# Mutations at the interface between a nanobody and an acyl carrier protein

The target was an acyl carrier protein from Chitinophaga solisilvae, or possibly one domain of it: MKTTSLLLTLVAAFSLLSPKDAGALGSSQENETGNKAMSFSPGVSLTMRSTIEKRAYRIIHEIAAVDYSEIKPEASFVDDLGMDDLDFIEMIMAVEKEFGLEIPDEDAEKFKTVGDLIKYLKEKVE

The starting binder was a 119-residue nanobody: QVQLQESGGGLVQAGGSLRLSCAASGTTKRLKGIGWYRQAPGKQREWVAGITYDGSTDYADFVKGRFTISRDNAKNTVFLQMNSLKPEDTAVYYCNRQSILGPGPYGPWGKGTQVTVSS

Modelled complex:
């Protein structure tokens, strides 16, 4: 059965929307603006924080099938972006994979808006 | 709830090609991840290929190199190009929502589209 293959491919695609199958999931998460080290603290590069937002927005774009212009900190996942329960679970799994996190259900239940998710990621990625 | 409608099936000789389409019926909703499945008489429905919203793809081994899944998000449509068809590909083909949690089913099955490959 190929279910596991598609799951892995979907997560890879989020990390690798520009992928020649370069298998970039195993390669560094370089963007043009920063090193791979995730050394956040207050006053650290705005480029690193912007990268977190861009990575999360790409995931939301894929899962909710919405234009990037609809993805705003105040947007509700359910009411504004039209996500159902499956979409939300997929988003959490993709975020965990993208950022190397484990997000407990009790934390995920609190995410009502895009901004809730972004705030959480900035706090955890330090 | 998104209803999906399959089309493009038909009768073709072995070695031939067909292109299937999967579209939302009625008003609506953006297609998300989509999988193609098939069911031959007397057999279980089996996954064939899948595509994410942004276009990443995967395929069952028995169709690799012969089938290509693609999408046109502006037309809200997913396609399955089937080349080098074999009699063993004869089946009713279905599309359905597909997520990272597995190929489904995550919505109701449509009527499907019949593909018949003669030798």
């Amino acid at each position: 059965m190929k279910t596991t293959s598609l799951l892995l491919t979907l997560v890879a695609a989020f990390s690798l929307l520009s992928p020649k199958d370069a298998g970039a999931l195993g390669s560094s998460q370089e963007n043009e603006t920063g090193n791979k080290a995730m050394s956040f603290s207050p006053g650290v590069s705005l480029t690193m924080r912007s990268t977190i937002e861009k990575r999360a927005y790409r995931i939301i774009h894929e899962i909710a099938a919405v234009d990037y212009s609809e993805i705003k900190p105040e947007a509700s996942f359910v009411d504004d972006l039209g996500m159902d329960d499956l979409d939300f679970i997929e988003m959490i799994m993709a975020v965990e994979k993208e950022f190397g996190l484990e997000i407990p259900d009790e934390d995920a239940e609190k995410f009502k808006t895009v901004g809730d998710l972004i705030k959480y990621l900035k706090e955890k990625v330090e | 709830q998104v209803q999906l409608q399959e089309s493009g099936g038909g009768l073709v000789q072995a070695g031939g090609s067909l292109r299937l389409s999967c579209a939302a019926s009625g008003t609506t909703k953006r297609l998300k991840g989509i999988g193609w499945y098939r069911q031959a008489p007397g057999k279980q429905r089996e996954w064939v290929a899948g595509i994410t919203y942004d276009g990443s793809t995967d395929y069952a081994d028995f169709v690799k190199g012969r089938f290509t899944i693609s999408r046109d998000n502006a037309k809200n449509t997913v396609f399955l190009q089937m080349n080098s068809l074999k009699p063993e590909d004869t089946a009713v083909y279905y599309c359905n929502r597909q997520s990272i949690l597995g190929p489904g089913p995550y919505g109701p099955w449509g009527k499907g589209t019949q593909v018949t490959v003669s030798s």

Residues were numbered sequentially along each chain, without an antibody numbering scheme. The site was largely helical and acidic. In the starting complex, CDR1 reached target A65 and D87, CDR2 lay against target H61 and E62, and CDR3 met target D84, L86, D87, E90 and M93. The target's N-terminal segment, including L10, also touched the binder.

All structures and effects reported here came from computational prediction, and none was measured. Each mutant was made from, and compared with, the best design so far, termed the baseline.

## 1. L101F

With L101F introduced, the predicted verdict for binding was improvement. In CDR3, leucine had packed against target E90 and M93. Phenylalanine kept both and, in a shifted pose, also reached target A94 and K97. The broader ring probably covered more of the nonpolar surface along this helix. The mutant became the baseline.

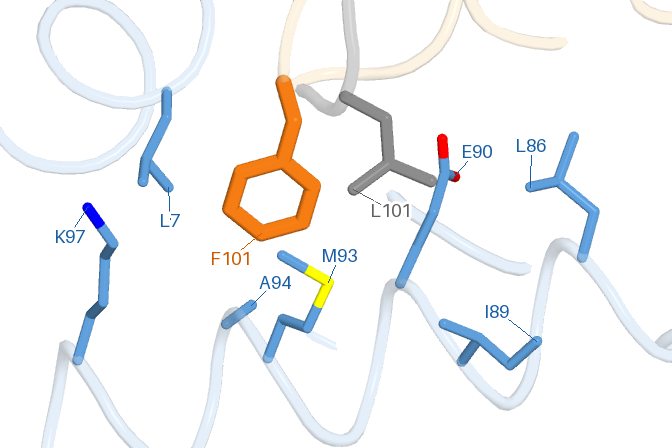
L101F beside target E90, M93, A94 and K97, with the old side chain in gray, the new one in orange and target residues in blue. Throughout, dashed lines are the polar contacts of just the one model drawn; a bond that most other predictions lack is treated as absent in the text.

## 2. D54S

As a result of D54S, predicted affinity was gained. The CDR2 aspartate had hydrogen-bonded to target H61 but placed its negative charge near target E62. As the pose adjusted, serine gave up H61, kept the backbone hydrogen bond to E62 and added another bond to that residue. Exchanging repulsion for a hydrogen bond likely explained the gain, and S54 was carried forward.

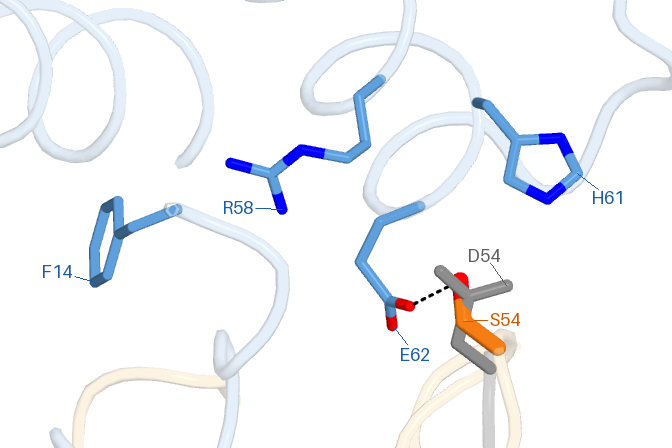
D54S near target H61 and E62.

## 3. Q98Y/I100W/F101L

Once Q98Y/I100W/F101L was introduced, the nanobody became a weaker binder in the model. CDR3 residue 98 lost its marginal contact with target L10. Residue 100 left target E62 and I63 for L25, M93, A94 and K97, while L101 fell short of target A94. Tryptophan may have taken over surface previously served by F101, but the three effects could not be separated. The baseline was kept.

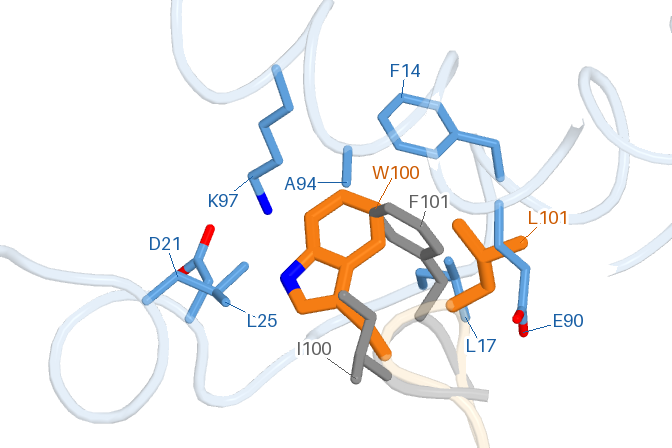
I100W and F101L with target L25, E90, A94 and K97, the old binder superimposed on the new pose.

## 4. R30N/R97F/F101E

For R30N/R97F/F101E, the computed verdict was severe impairment. In CDR1, N30 still held target A65 but lost V66 and the salt bridge to E70. In CDR3, F97 made no stable contact, whereas arginine had paired with target D84, D87 and E90. E101 left target E90 and M93, touching A94 and K97. Removing positive charge and adding negative charge plausibly suited this acidic site poorly, and the mutant was discarded.

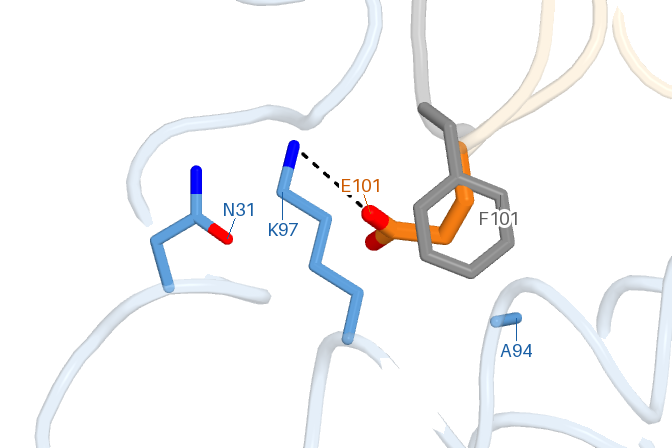
F101E near target A94 and K97, with the old binder overlaid on the new pose.

## 5. F101L

Through F101L alone, predicted affinity was lost. Leucine contacted target L86, I89, E90 and M93 but not A94, and binder I100 moved from target E62 and I63 to E90. The new contacts evidently did not compensate, suggesting that the ring helped seat the whole loop. F101 was retained.

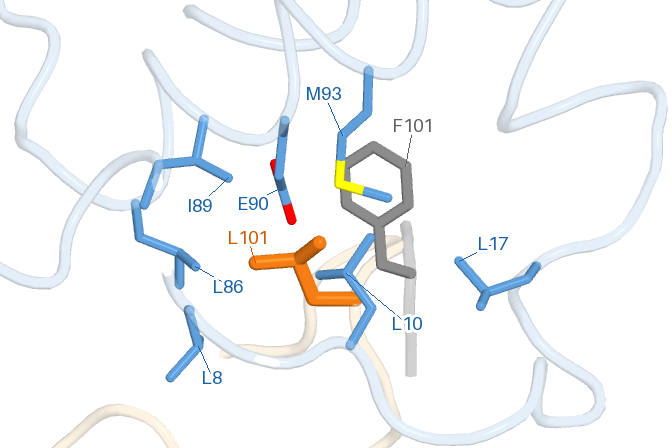
F101L among target L86, I89, E90 and M93, with the old binder superimposed on the new pose.

## 6. K29I/D58G/F101Y

Once K29I/D58G/F101Y was introduced, the nanobody was expected to bind far more weakly. CDR1 residue 29 and CDR2 residue 58 lost only glancing contacts, with target G82 and with S5 and L6, respectively. Y101 lay against target F14, M93 and A94 but left E90, and binder I100 again lost target E62 and I63. The added hydroxyl or the flexible glycine might have unsettled the pose, although neither was isolated. The baseline stood.

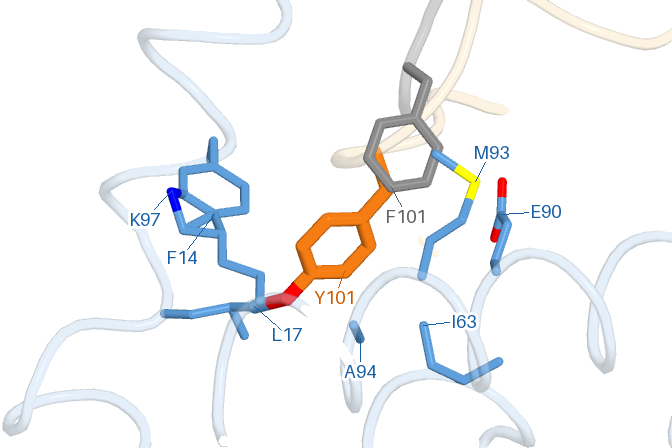
F101Y with target F14, E90, M93 and A94.

## 7. Y53F

With Y53F, the predicted verdict was essentially no change. The CDR2 ring still rested on target H61, E62 and A65, and the backbone hydrogen bond to E62 persisted. The hydroxyl therefore appeared dispensable. Y53 remained in the baseline.

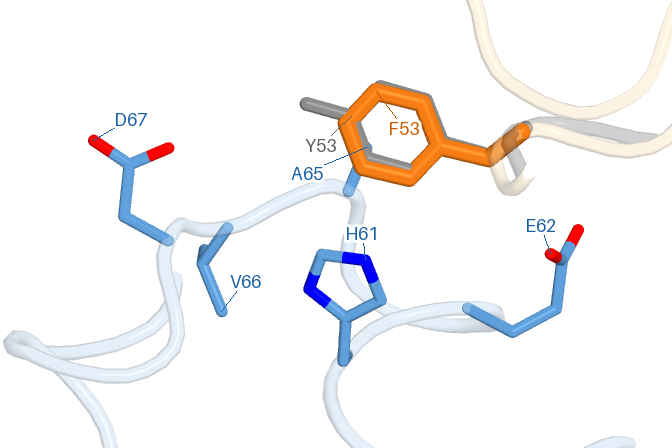
Y53F beside target H61, E62 and A65.

## 8. Y106F

As a result of Y106F, modelled affinity was neither clearly gained nor lost. This CDR3 position went from grazing target L86 to packing against it. Phenylalanine was a reasonable partner for leucine, but the closer contact brought no evident benefit, and the mutation was not adopted.

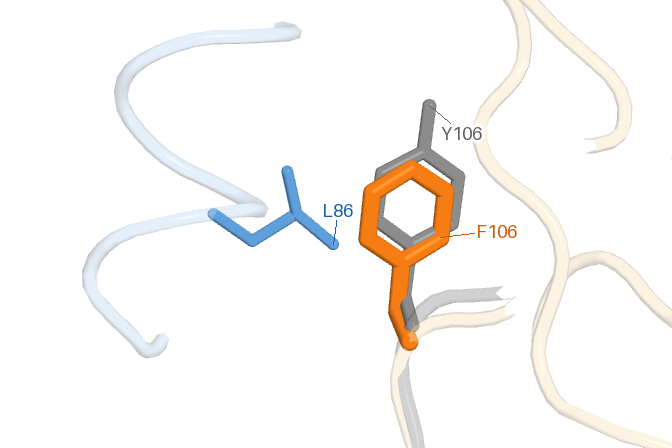
Y106F near target L86, with the old binder overlaid on the new pose.

## 9. Y53K

Once Y53K was introduced, the nanobody became a much weaker predicted binder. The complex could not be modelled reliably, so no contacts could be assigned to lysine. Despite the neighboring target E62, positive charge apparently could not replace a flat ring lying across H61, E62 and A65. The baseline was unchanged.

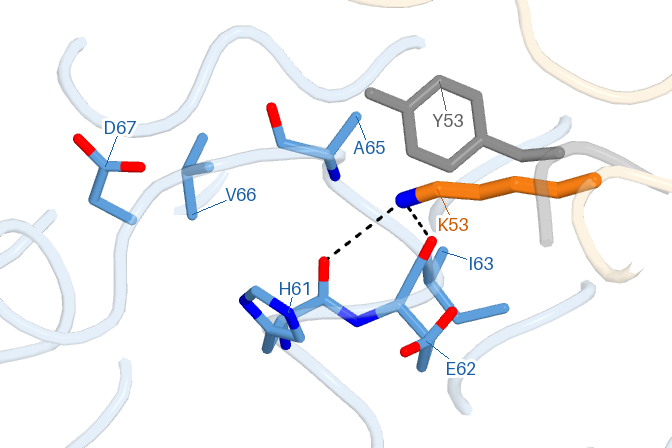
Y53K with target H61, E62, A65 and D67.

## 10. T52H/R97Y/I100L

The computed verdict on T52H/R97Y/I100L was severe impairment. CDR2 residue 52 exchanged packing on target L10 for a faint contact with E62. L100 preserved contact with target E62 and I63 and added a backbone hydrogen bond to E90. Y97, however, lost all of the arginine's salt bridges, and binder K32 and Y53 ceased packing against target D87 and E62, respectively. The missing charge was a likely, though unisolated, cause. None of the mutations was kept.

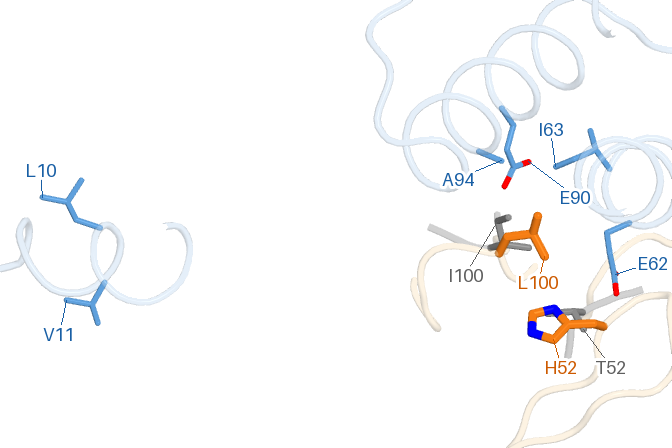
I100L and T52H with target L10, E62, I63 and E90.

## 11. G33A/T52L/Y106F

As a result of G33A/T52L/Y106F, predicted affinity was gained. In a shifted pose, L52 packed against target F14 and E62, whereas threonine had touched L10. F106 met target L86 and E90, and binder I100 let go of target E62. CDR1 residue 33 had no stable target contact before or after.

Because Y106F alone had been neutral, the gain probably required at least one of the other mutations. Leucine offered a larger nonpolar surface to target F14, but alanine might also have stiffened the binder backbone. All three entered the baseline.

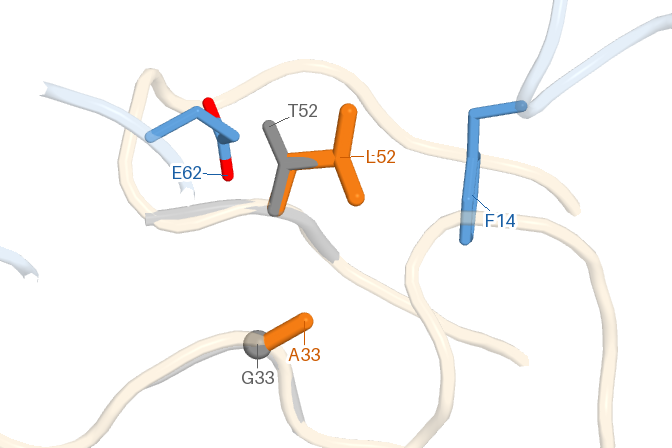
T52L and G33A with target F14 and E62, the old binder superimposed on the new pose.

## 12. R97I/S99E/G102H

With R97I/S99E/G102H in CDR3, the nanobody was modelled as a far weaker binder. I97 lost the salt bridges to target D84 and D87 and the contact with L86. E99 merely brushed target E90, to which serine had hydrogen-bonded, and residue 102 remained without a stable partner. Binder R30 also lost its salt bridge to target D67. A more negative loop was probably ill matched to these carboxylates, and the baseline was retained.

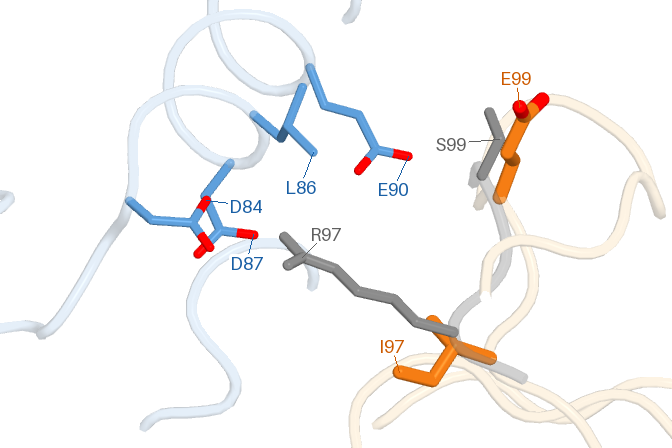
R97I and S99E near target D84, L86, D87 and E90.

## 13. Q98F

With Q98F introduced, the predicted verdict was severe impairment. Glutamine had packed against target F14, but phenylalanine only skimmed target E90. The pose moved, separating binder R30 from its salt-bridge partner, target D67, and binder F106 from target E90. A rigid ring may not have fitted where the slimmer, polar glutamine did. Q98 stayed.

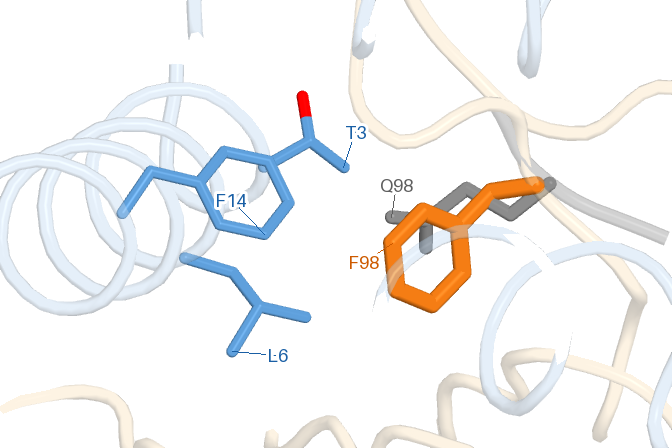
Q98F with target T3, L6 and F14.

## 14. L52T/S54D/F101L

As a result of L52T/S54D/F101L, which restored three starting residues, much predicted affinity was lost. T52 traded target F14 for L10, D54 again brought like charge near target E62, and L101 traded target A94 for L7. This agreed with the earlier single mutants at 54 and 101, but left the contribution of 52 unresolved. The baseline was kept.

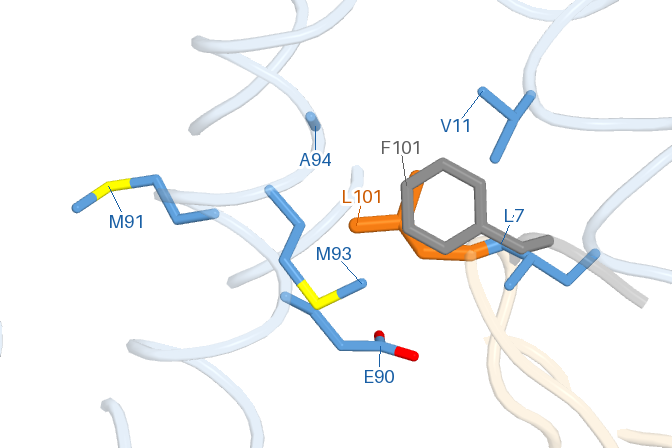
F101L near target L7, E90, M93 and A94, with the old binder overlaid on the new pose.

## 15. L31M/L52Y/Y53L

Once L31M/L52Y/Y53L was introduced, expected binding became far weaker. No reliable pose emerged, so new contacts could not explain the result. CDR1 residue L31 had only grazed target A65, whereas L52 and Y53 had together covered target F14, H61, E62 and A65. Losing the ring at 53 echoed Y53K, although crowding at 52 was also possible. The mutant was discarded.

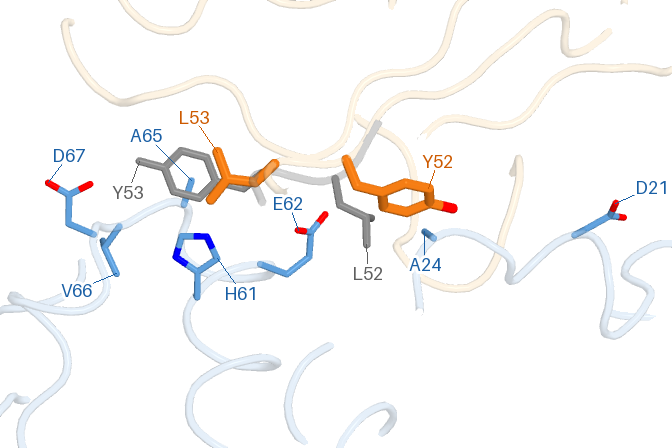
Y53L and L52Y with target H61, E62, A65 and V66.

## 16. S56Y/F101Y/F106L

For S56Y/F101Y/F106L, the computed verdict was impairment. CDR2 residue 56, previously without a stable contact, reached target L8. Y101 hydrogen-bonded to the target backbone at E90, M93 and A94 and added packing against K97, while L106 retained only a light touch on target L86 and E90. Thinner packing at 106, or the cost of burying a hydroxyl at 101, may have outweighed the additions. The baseline stood.

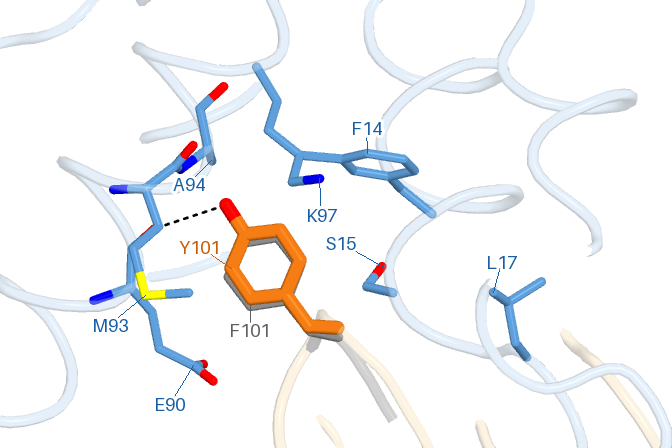
F101Y beside target E90, M93, A94 and K97.

## 17. S56Q

Through S56Q, predicted affinity was neither appreciably gained nor lost. The longer side chain reached target A13, and a shift in pose brought binder P103 against target L6. These contacts with the N-terminal segment seemed to add little, and S56 was retained.

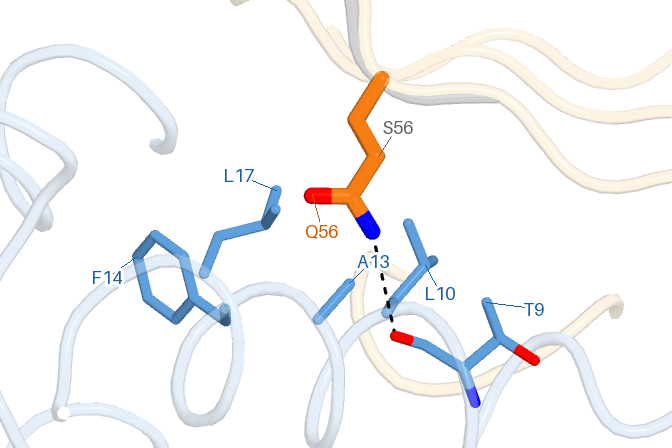
S56Q near target L10, A13 and F14, with the old binder superimposed on the new pose.

## 18. Q98Y

Once Q98Y was introduced, the nanobody became a weaker predicted binder. Tyrosine lost target F14 and found no stable replacement. Binder K32 and P105 gained target A65 and L86, respectively, but binder I100 left target I63 and binder F106 left target L86 and E90. As with phenylalanine, a ring here appeared to disturb the rest of CDR3. Q98 was kept.

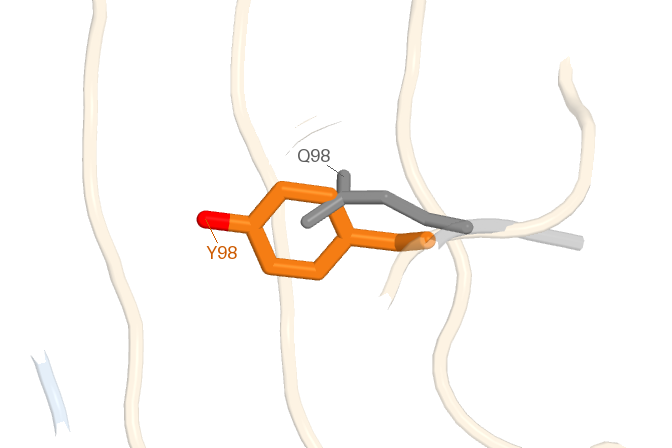
Q98Y with the old binder overlaid on the new pose and no target residue close enough to be drawn.

## The resulting design and the target's preferences

The best design was mutant 11, which differed from the start by G33A/T52L/D54S/L101F/Y106F. It was predicted to bind far better than the starting nanobody, with a confidently modelled interface.

Its sequence was: QVQLQESGGGLVQAGGSLRLSCAASGTTKRLKAIGWYRQAPGKQREWVAGILYSGSTDYADFVKGRFTISRDNAKNTVFLQMNSLKPEDTAVYYCNRQSIFGPGPFGPWGKGTQVTVSS

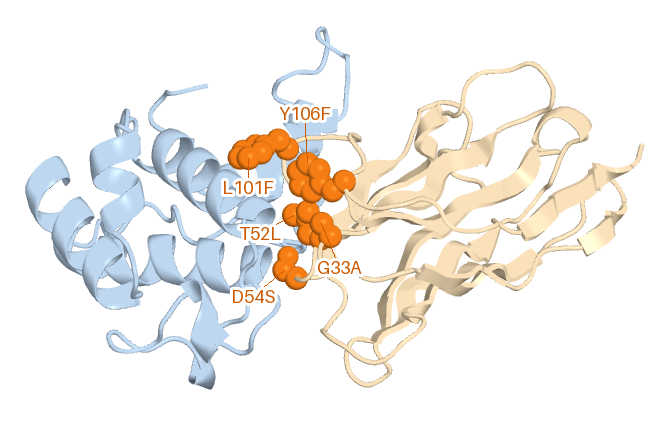
The final complex, with the target in pale blue, the binder in pale orange and side chains differing from the start as orange spheres.

The predictions favored positive or neutral polar side chains opposite the target's acidic residues. Binder R30 paired with target D67 and E70, K32 with target D87, and R97 with target D84 and D87. Every mutant lacking R97 fared far worse, although each carried other mutations. Serines at binder positions 54 and 99 supplied hydrogen bonds to target E62 and E90.

Packing was position-specific. The predictions favored phenylalanine at 101 against target E90, M93 and A94, and either tyrosine or phenylalanine at 53 against target H61, E62 and A65. Glutamine at 98 suited target F14. L52 on target F14, I100 on target I63 and F106 on target L86 completed the packing, with less evidence for their individual value.

The predictions disfavored aspartate at 54, lysine at 53, leucine at 101 and aromatic rings at 98. Combined mutants also argued against removing the arginines or adding negative charge to CDR3, and extra contacts offered little when they displaced those already holding the loops in place.